# Editing a minibinder against YjdI

The target is the putative Fe-S cluster protein YjdI, from Actinomycetes.

Target sequence: MTEPATHDPFDDGKRYSGPEILVSYDARRCRHARECVRGLPKVFDVGRRPWILPGAAPGDEVATVIRRCPTGALQYRPTTGADTEQPDPVTTVRAVPGGPLLLRGDLRVWTDQPGVGVGMRRETRMAACACGATGLAPYCDGSCGVEL

Starting binder sequence: MTKIIIVLKNGNELTIIIDKKGKIKIKLKKPKDTKITFKDNTLRLDSNGSKVIESVIPKKLKKTDEEILKAIKKLLQ

Backbone model:
């Protein structure tokens, strides 16, 4: 039943638990887009430890704000029987000038370069390095110097 | 080399290949059922449309931004 060759980005991040939703945050992929802090400051507060409190808002609102994260650094899993994140039905590829490609859709990602490890990775939102200098292939780690 | 394979509902695949130098190649198989638009530096693929695309690979590393945009625009022609 399990597909051992496909990696889920939820497993890479630090876990934060709430009554309706689990949140995973991979700081290596964060590009400081600030969508989370703007969307739900009660849940995402950089001045607090732990800085993510998933129980400070309804789980569906937390999920909605997380889906705004362009890099996939934030991931979520509902605990309530609500659906896991579904890929956007319309696939988008946005080229950030001087920076990464931002992709949304049903993505299968593979790289032979040193970074997050070998094997096929499944993504719904990601920032792909297009500058050639990342230490976190295939993802943008900010080596391009461009803010998102 | 990085490959990003986008699997669409109609079975079509878009493959984006990024090499170590940042060179990008884009290939789409069976594009007849996929509508492709480009607006605001964003390529959109909707499986309700049709389009045949050949990828274009820019070779100049220092002009990556403009060459990525040109390659995307060329794919949409």
């Amino acid at each position: 039943m399990t597909e051992p060759a496909t990696h889920d980005p939820f497993d890479d991040g630090k876990r934060y638990s709430g009554p309706e939703i689990l949140v995973s945050y991979d700081a290596r992929r964060c590009r400081h887009a600030r969508e989370c802090v703007r969307g739900l400051p009660k849940v995402f507060d950089v001045g607090r430890r732990p800085w993510i409190l998933p129980g400070a808002a309804p789980g569906d609102e937390v999920a909605t704000v997380i889906r705004r994260c362009p890099t996939g650094a934030l991931q979520y899993r509902p605990t309530t029987g609500a659906d896991t994140e579904q890929p956007d039905p319309v696939t988008t590829v946005r080229a950030v000038p001087g920076g990464p490609l931002l992709l949304r859709g049903d993505l299968r990602v593979w790289t032979d370069q040193p970074g997050v490890g070998v094997g096929m990775r499944r993504e719904t939102r990601m920032a792909a390095c297009a500058c050639g200098a990342t230490g976190l292939a295939p993802y943008c780690d900010g080596s391009c110097g461009v803010e998102l | 080399m990085t490959k990003i394979i986008i699997v669409l509902k109609n079975g079509n695949e878009l493959t984006i290949i990024i090499d170590k130098k940042g060179k990008i190649k884009i290939k789409l198989k069976k594009p007849k059922d996929t509508k492709i638009t480009f607006k605001d530096n964003t390529l959109r693929l909707d499986s309700n449309g049709s389009k045949v695309i050949e990828s274009v690979i820019p070779k100049k590393l220092k002009k990556t931004d403009e060459e990525i945009l040109k390659a995307i625009k060329k794919l949409l022609q």

None of these binders has been made or tested; all structures and binding effects are predictions.

## L43V

The starting design is our first incumbent. Its strand residue L43 meets target V93 through both side-chain packing and a backbone hydrogen bond. What happens if it shrinks to valine?

Predicted binding is essentially unchanged. V43 loses the packing but keeps the hydrogen bond, suggesting that leucine's extra reach is dispensable.

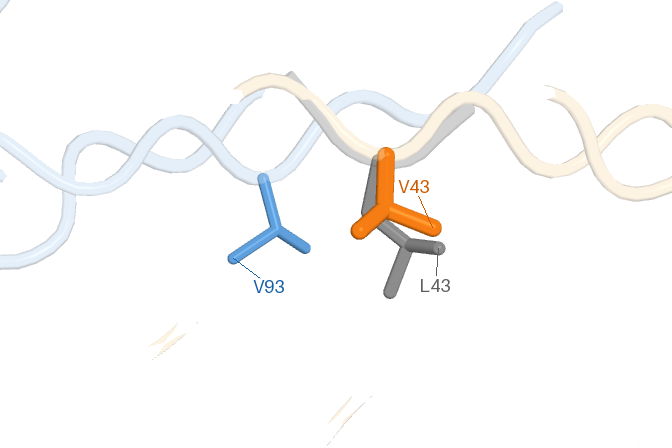
L43V beside target V93, with the old side chain gray, the new one orange and target residues blue. Only one of the repeated predictions is pictured each time, with dashes for its possible hydrogen bonds; the text follows the consensus of the predictions, so the two can differ.

## K20Q

Binder loop residue K20 grazes target Q113 and G132. Does neutral glutamine make a difference?

Predicted affinity stays about level, and the incumbent remains. Q20 rests against target Q113 and binder R44 reaches target V90, apparently to little effect.

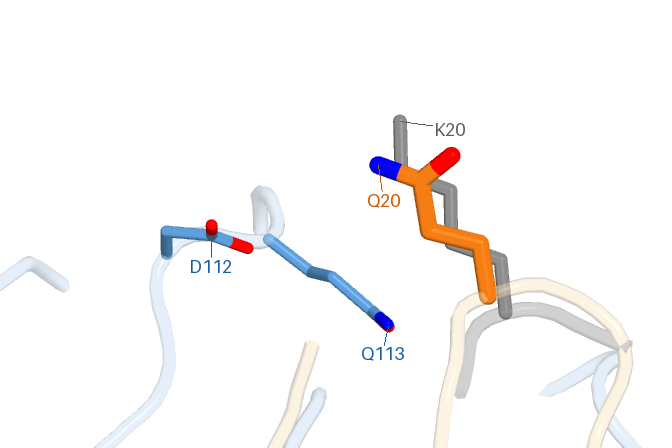
K20Q with target D112 and Q113.

## K21M and D65N

In the binder, loop residue K21 brushes target C131, while helix residue D65 lies against target P97. What if both lose their charge?

The modelled interaction is about as strong as before, and neither edit is kept. Neither new residue holds a steady target contact, so the old contacts seem to matter little here.

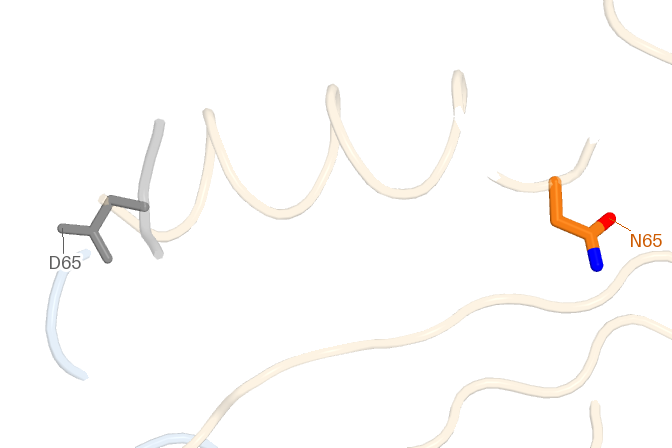
D65N, with the old binder laid onto the new pose and no target residue close enough to draw.

## I4S

I4, on the binder's first strand, nestles among target L103, L107, V109 and M126. Can serine take its place?

Predicted binding is reduced, and the variant cannot be placed reliably on the target. Small, polar serine probably leaves this hydrophobic patch poorly covered.

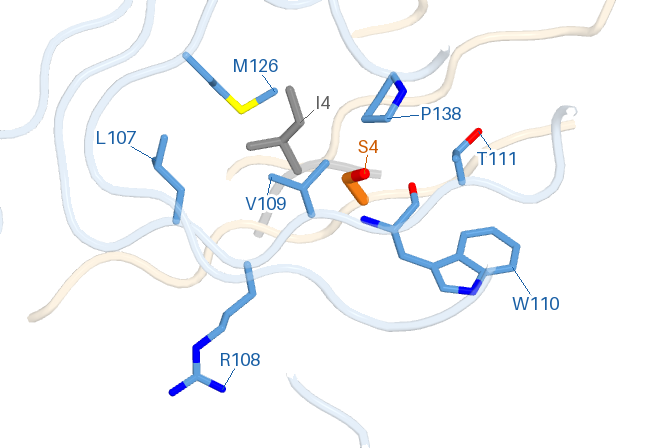
I4S laid onto the incumbent's pose, near target L107, V109, W110 and M126.

## I4E and L8F

Now glutamate replaces binder I4 at that patch, and phenylalanine replaces L8, which skims target T91 from the same strand. How does the pair fare?

It is computed to be unfavorable, with no dependable bound arrangement. A charge among nonpolar side chains is a plausible cause, though this variant cannot separate the edits.

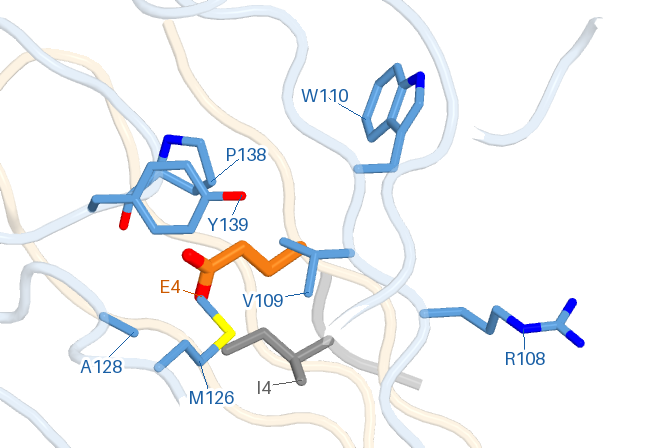
I4E laid onto the incumbent's pose, near target V109, W110, M126 and P138.

## V7Y and I18D

Binder V7 shares a backbone hydrogen bond with target D106. I18, on the binder's second strand, lightly contacts target L101, Q113, A128, C129 and A130. What do tyrosine and aspartate do here?

The modelled interaction gets weaker, and the binder's placement becomes uncertain. Aspartate might disturb a nonpolar strand position, or tyrosine might crowd the paired strands; neither edit can be singled out.

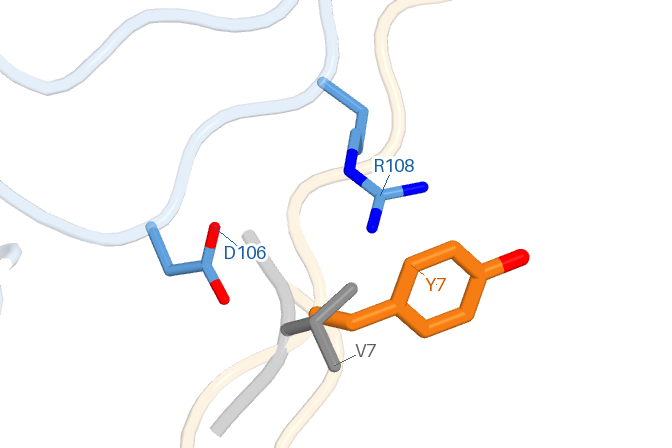
V7Y laid onto the incumbent's pose, beside target D106 and R108.

## I4D

Return to binder I4 and its target neighbors L103, L107, V109 and M126. What would you expect from aspartate?

Predicted affinity decreases sharply, and no trustworthy complex emerges. The likely cost is stripping water from a carboxylate without giving it a polar partner. Aspartate also tends to suit strands poorly.

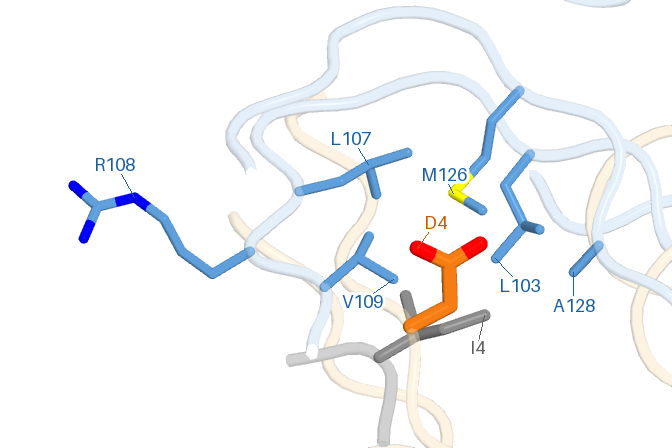
I4D laid onto the incumbent's pose, among target L103, L107, V109 and M126.

## I4E

Glutamate reaches one carbon farther than aspartate. How does it serve as the only edit, replacing binder I4 against the same patch?

Predicted binding is greatly reduced, again without a settled pose, so the extra length seems not to relieve the buried charge. The loss is milder when L8F accompanies it, but there are no contacts to explain why.

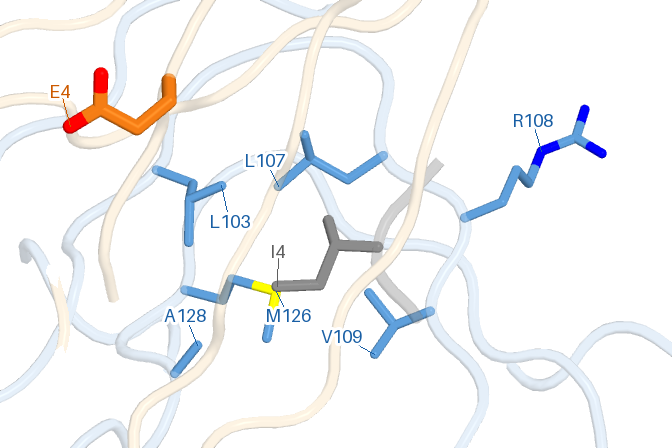
I4E laid onto the incumbent's pose, among target L103, L107, V109 and M126.

## L8Y

Binder L8 only just reaches target T91. What follows from tyrosine, with its ring and hydroxyl?

Predicted affinity hardly moves, and leucine stays. Y8 hydrogen-bonds to target T91, but binder V7 and N41 lose their backbone bonds to target D106 and A95, and binder I16 leaves target V93. The gain and losses may cancel.

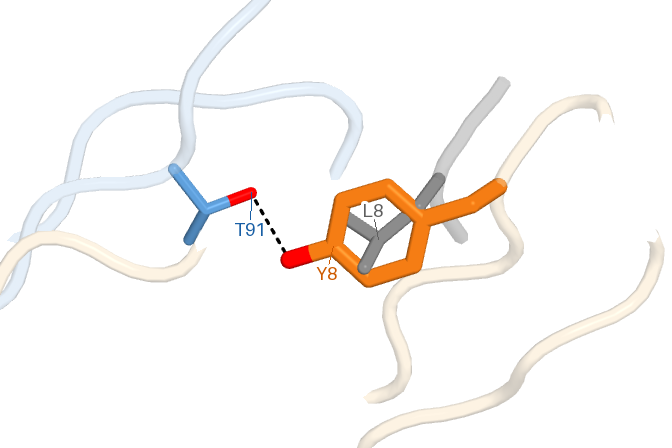
L8Y beside target T91.

## I4M and L45S

Methionine replaces binder I4 at the hydrophobic patch. Serine replaces binder L45, a strand residue that meets target T91 with both side chain and backbone. Where does this leave the variant?

The modelled interaction gets much weaker, and its geometry is unresolved. Flexible methionine may fit poorly, or serine may undermine the strand beside target T91; either or both could be responsible.

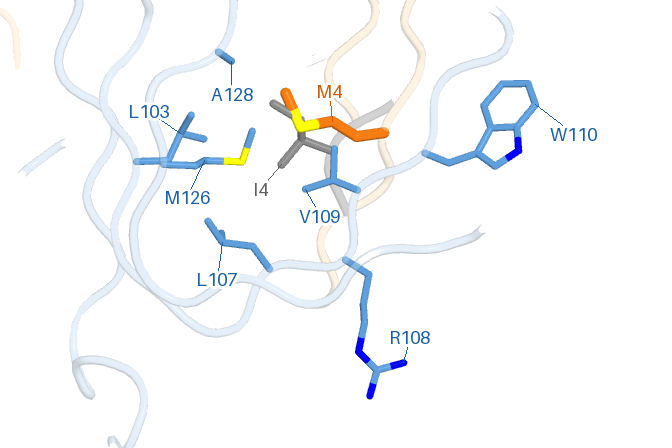
I4M laid onto the incumbent's pose, among target L103, L107, V109 and M126.

## I4V and K20Y

Suppose binder I4 offers the patch a valine instead, while K20, at the fringe of target Q113 and G132, becomes tyrosine. What then?

Predicted binding is roughly unchanged, so the incumbent stands. V4 retains only target V109 as a packing partner, Y20 remains peripheral, and binder R44 picks up target V90. A branched, nonpolar side chain appears sufficient at position 4, even a smaller one.

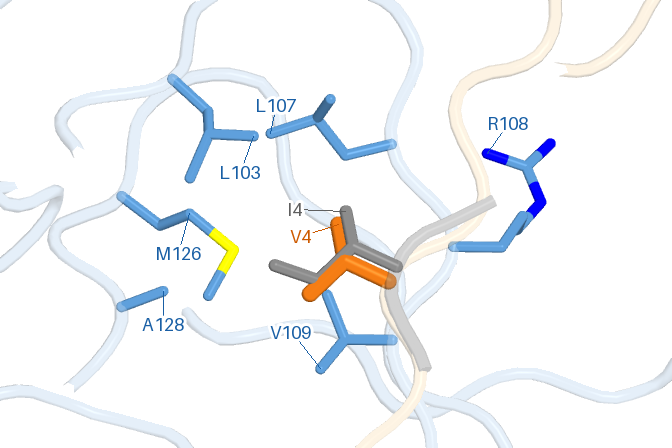
I4V among target L103, L107, V109 and M126.

## K20R and I68F

Binder K20, loosely touching target Q113 and G132, becomes arginine. I68, which leans on target A95 from the binder's helix, becomes phenylalanine. How are these larger side chains received?

Predicted affinity increases greatly, and this variant becomes the incumbent. F68 spans target V93, A95 and L101, while R20 lies against target Q113. Binder R44 gains target V90, and binder I24 draws back from target L101. The ring's broader hydrophobic coverage is a likely explanation, although the edits arrive together.

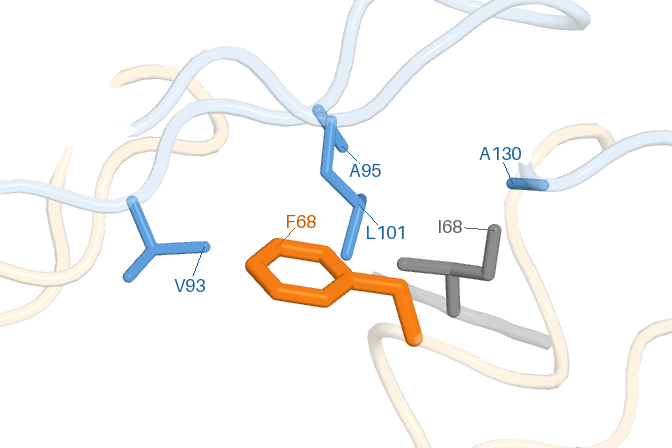
I68F with target V93, A95, L101 and A130.

## I4E and K9L

On this incumbent's first strand, I4 contacts target L103 and V109, and K9 contacts target P89. What comes of adding a charge at one position and removing it at the other?

The combination is computed to be strongly unfavorable, with no reliable pose. That fits the earlier cost of glutamate at position 4, though K9L may contribute.

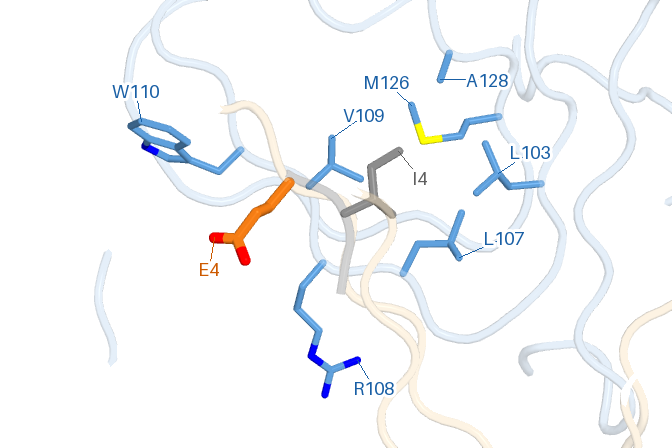
I4E laid onto the incumbent's pose, near target L103, V109, W110 and M126.

## I24V and D65V

Binder strand residue I24 now only brushes target L101. Binder D65 touches target P97 and hydrogen-bonds to the backbone of G98. What if both become valine?

Predicted affinity decreases. V65 keeps target P97 but lacks the hydrogen bond, V24 has no lasting target contact, and binder F68 loses target L101. The lost bond or looser ring packing could be the cause, but the edits' shares are unknown.

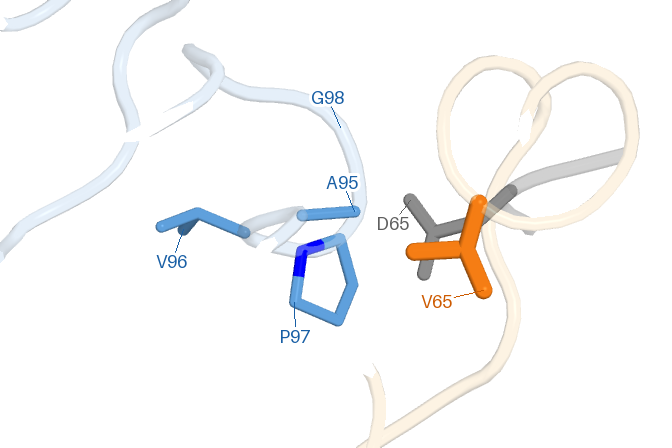
D65V with target A95, V96, P97 and G98.

## E54L

E54, on the binder's sixth strand, has no consistent contact with the target. Does leucine there matter?

The modelled interaction gets much stronger, and E54L joins the incumbent. L54 settles against target V93. Nearby, binder K51 touches target V90 and forms a backbone bond with target T91, which binder V52 also contacts. Some contacts go: binder I6 with target L107, V7 with target R108, and N41 with target A95. A nonpolar side chain probably helps this whole strand lie along the target.

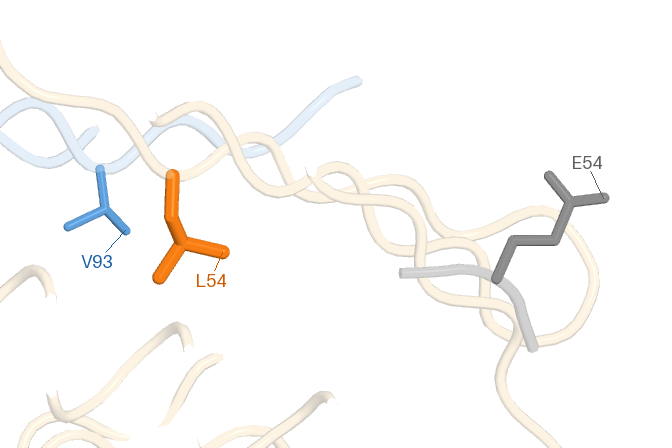
E54L beside target V93, with the old binder laid onto the new pose.

## R20K

Binder R20 rests on target Q113. What happens when it returns to lysine?

Predicted binding is about the same, and the incumbent is retained. K20 makes only glancing contact with target Q113 and G132. Since arginine seems dispensable, I68F probably supplies the gain from the earlier pair.

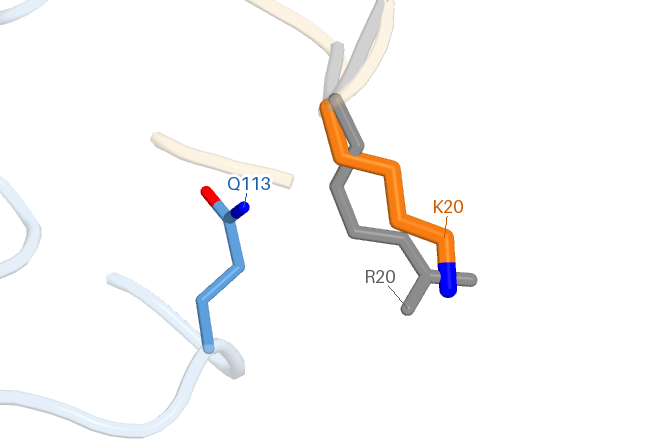
R20K beside target Q113.

## I57Y

Binder loop residue I57 contacts target R94 and V96 and shares a backbone hydrogen bond with A95. How does tyrosine compare?

The edit is computed to be about neutral and is not kept. Y57 trades those contacts for target P97, while binder T2 gains a hydrogen bond to target Q113, perhaps an even exchange.

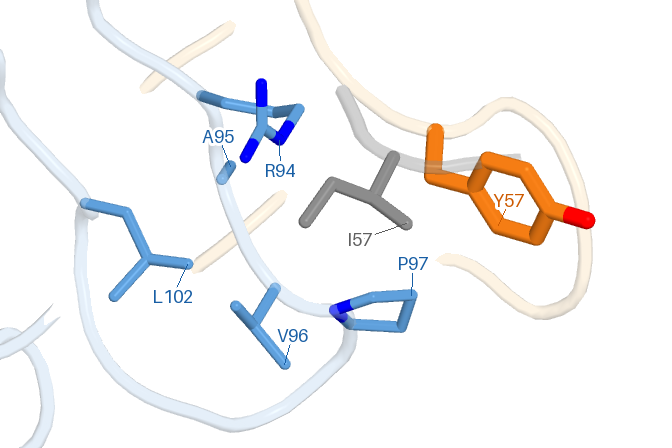
I57Y with target R94, A95, V96 and P97.

## R20K and I57D

Binder R20, against target Q113, again becomes lysine, while I57, beside target R94, A95 and V96, becomes aspartate. What is your guess?

Predicted binding is improved, and both edits carry forward. K20 eases away from target Q113, D57 and binder K60 contact target P97, and binder T64 meets target A130 and C131. R20K alone is neutral, which points to I57D. Tyrosine also reaches P97, so the benefit more likely comes from a repositioned loop and helix than from that contact.

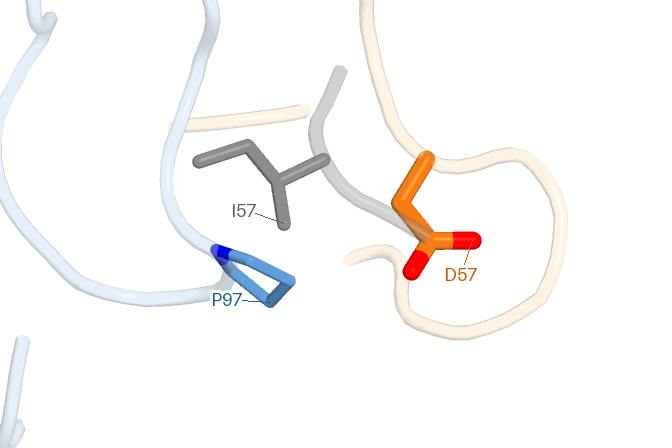
I57D beside target P97, with the old binder laid onto the new pose.

## I6K and V56N

I6, on the binder's first strand, sits against target T91, and binder loop residue V56 grazes target A95. How do polar replacements fare?

The pair is computed to be unfavorable. K6 keeps target T91 and adds a hydrogen bond to it, N56 stays marginal, and binder I4 gains target L107. However, binder V7 loses its packing and backbone bond with target D106, and binder T64 loses target C131. Disrupted strand pairing may outweigh the new bond, though neither edit is isolated.

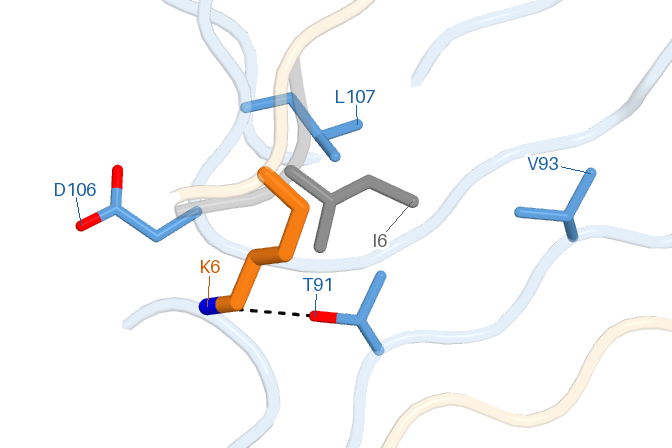
I6K with target T91, V93, D106 and L107.

## E54L, I57D and I68F together

The best design carries E54L, I57D and I68F, with lysine restored at position 20. Its predicted binding is greatly improved over the start, and its interface is modelled with confidence.

Final sequence: MTKIIIVLKNGNELTIIIDKKGKIKIKLKKPKDTKITFKDNTLRLDSNGSKVILSVDPKKLKKTDEEFLKAIKKLLQ

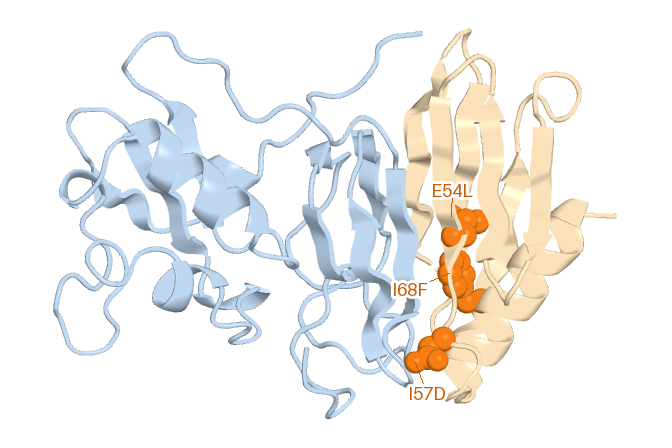
The whole final complex, with the target pale blue, the binder pale orange and side chains that differ from the start as orange spheres.

So what does YjdI want from a binder? The predictions favor backbone pairing along two target strands: binder K3, I5 and V7 with target W110, R108 and D106, and binder K51, I53 and S55 with target T91, V93 and A95.

They also favor hydrophobic support for those strands: isoleucine or valine at binder position 4 against target V109, leucine at 54 against target V93, and probably phenylalanine at 68 across target V93, A95 and L101. Near target P97, aspartate appears preferred at binder position 57, and binder D65 is worth retaining along with I24. Binder position 20 tolerates varied side chains.

Above all, the predictions disfavor an acidic or small polar residue at binder position 4. They also caution against gaining a side-chain hydrogen bond at the expense of backbone pairing.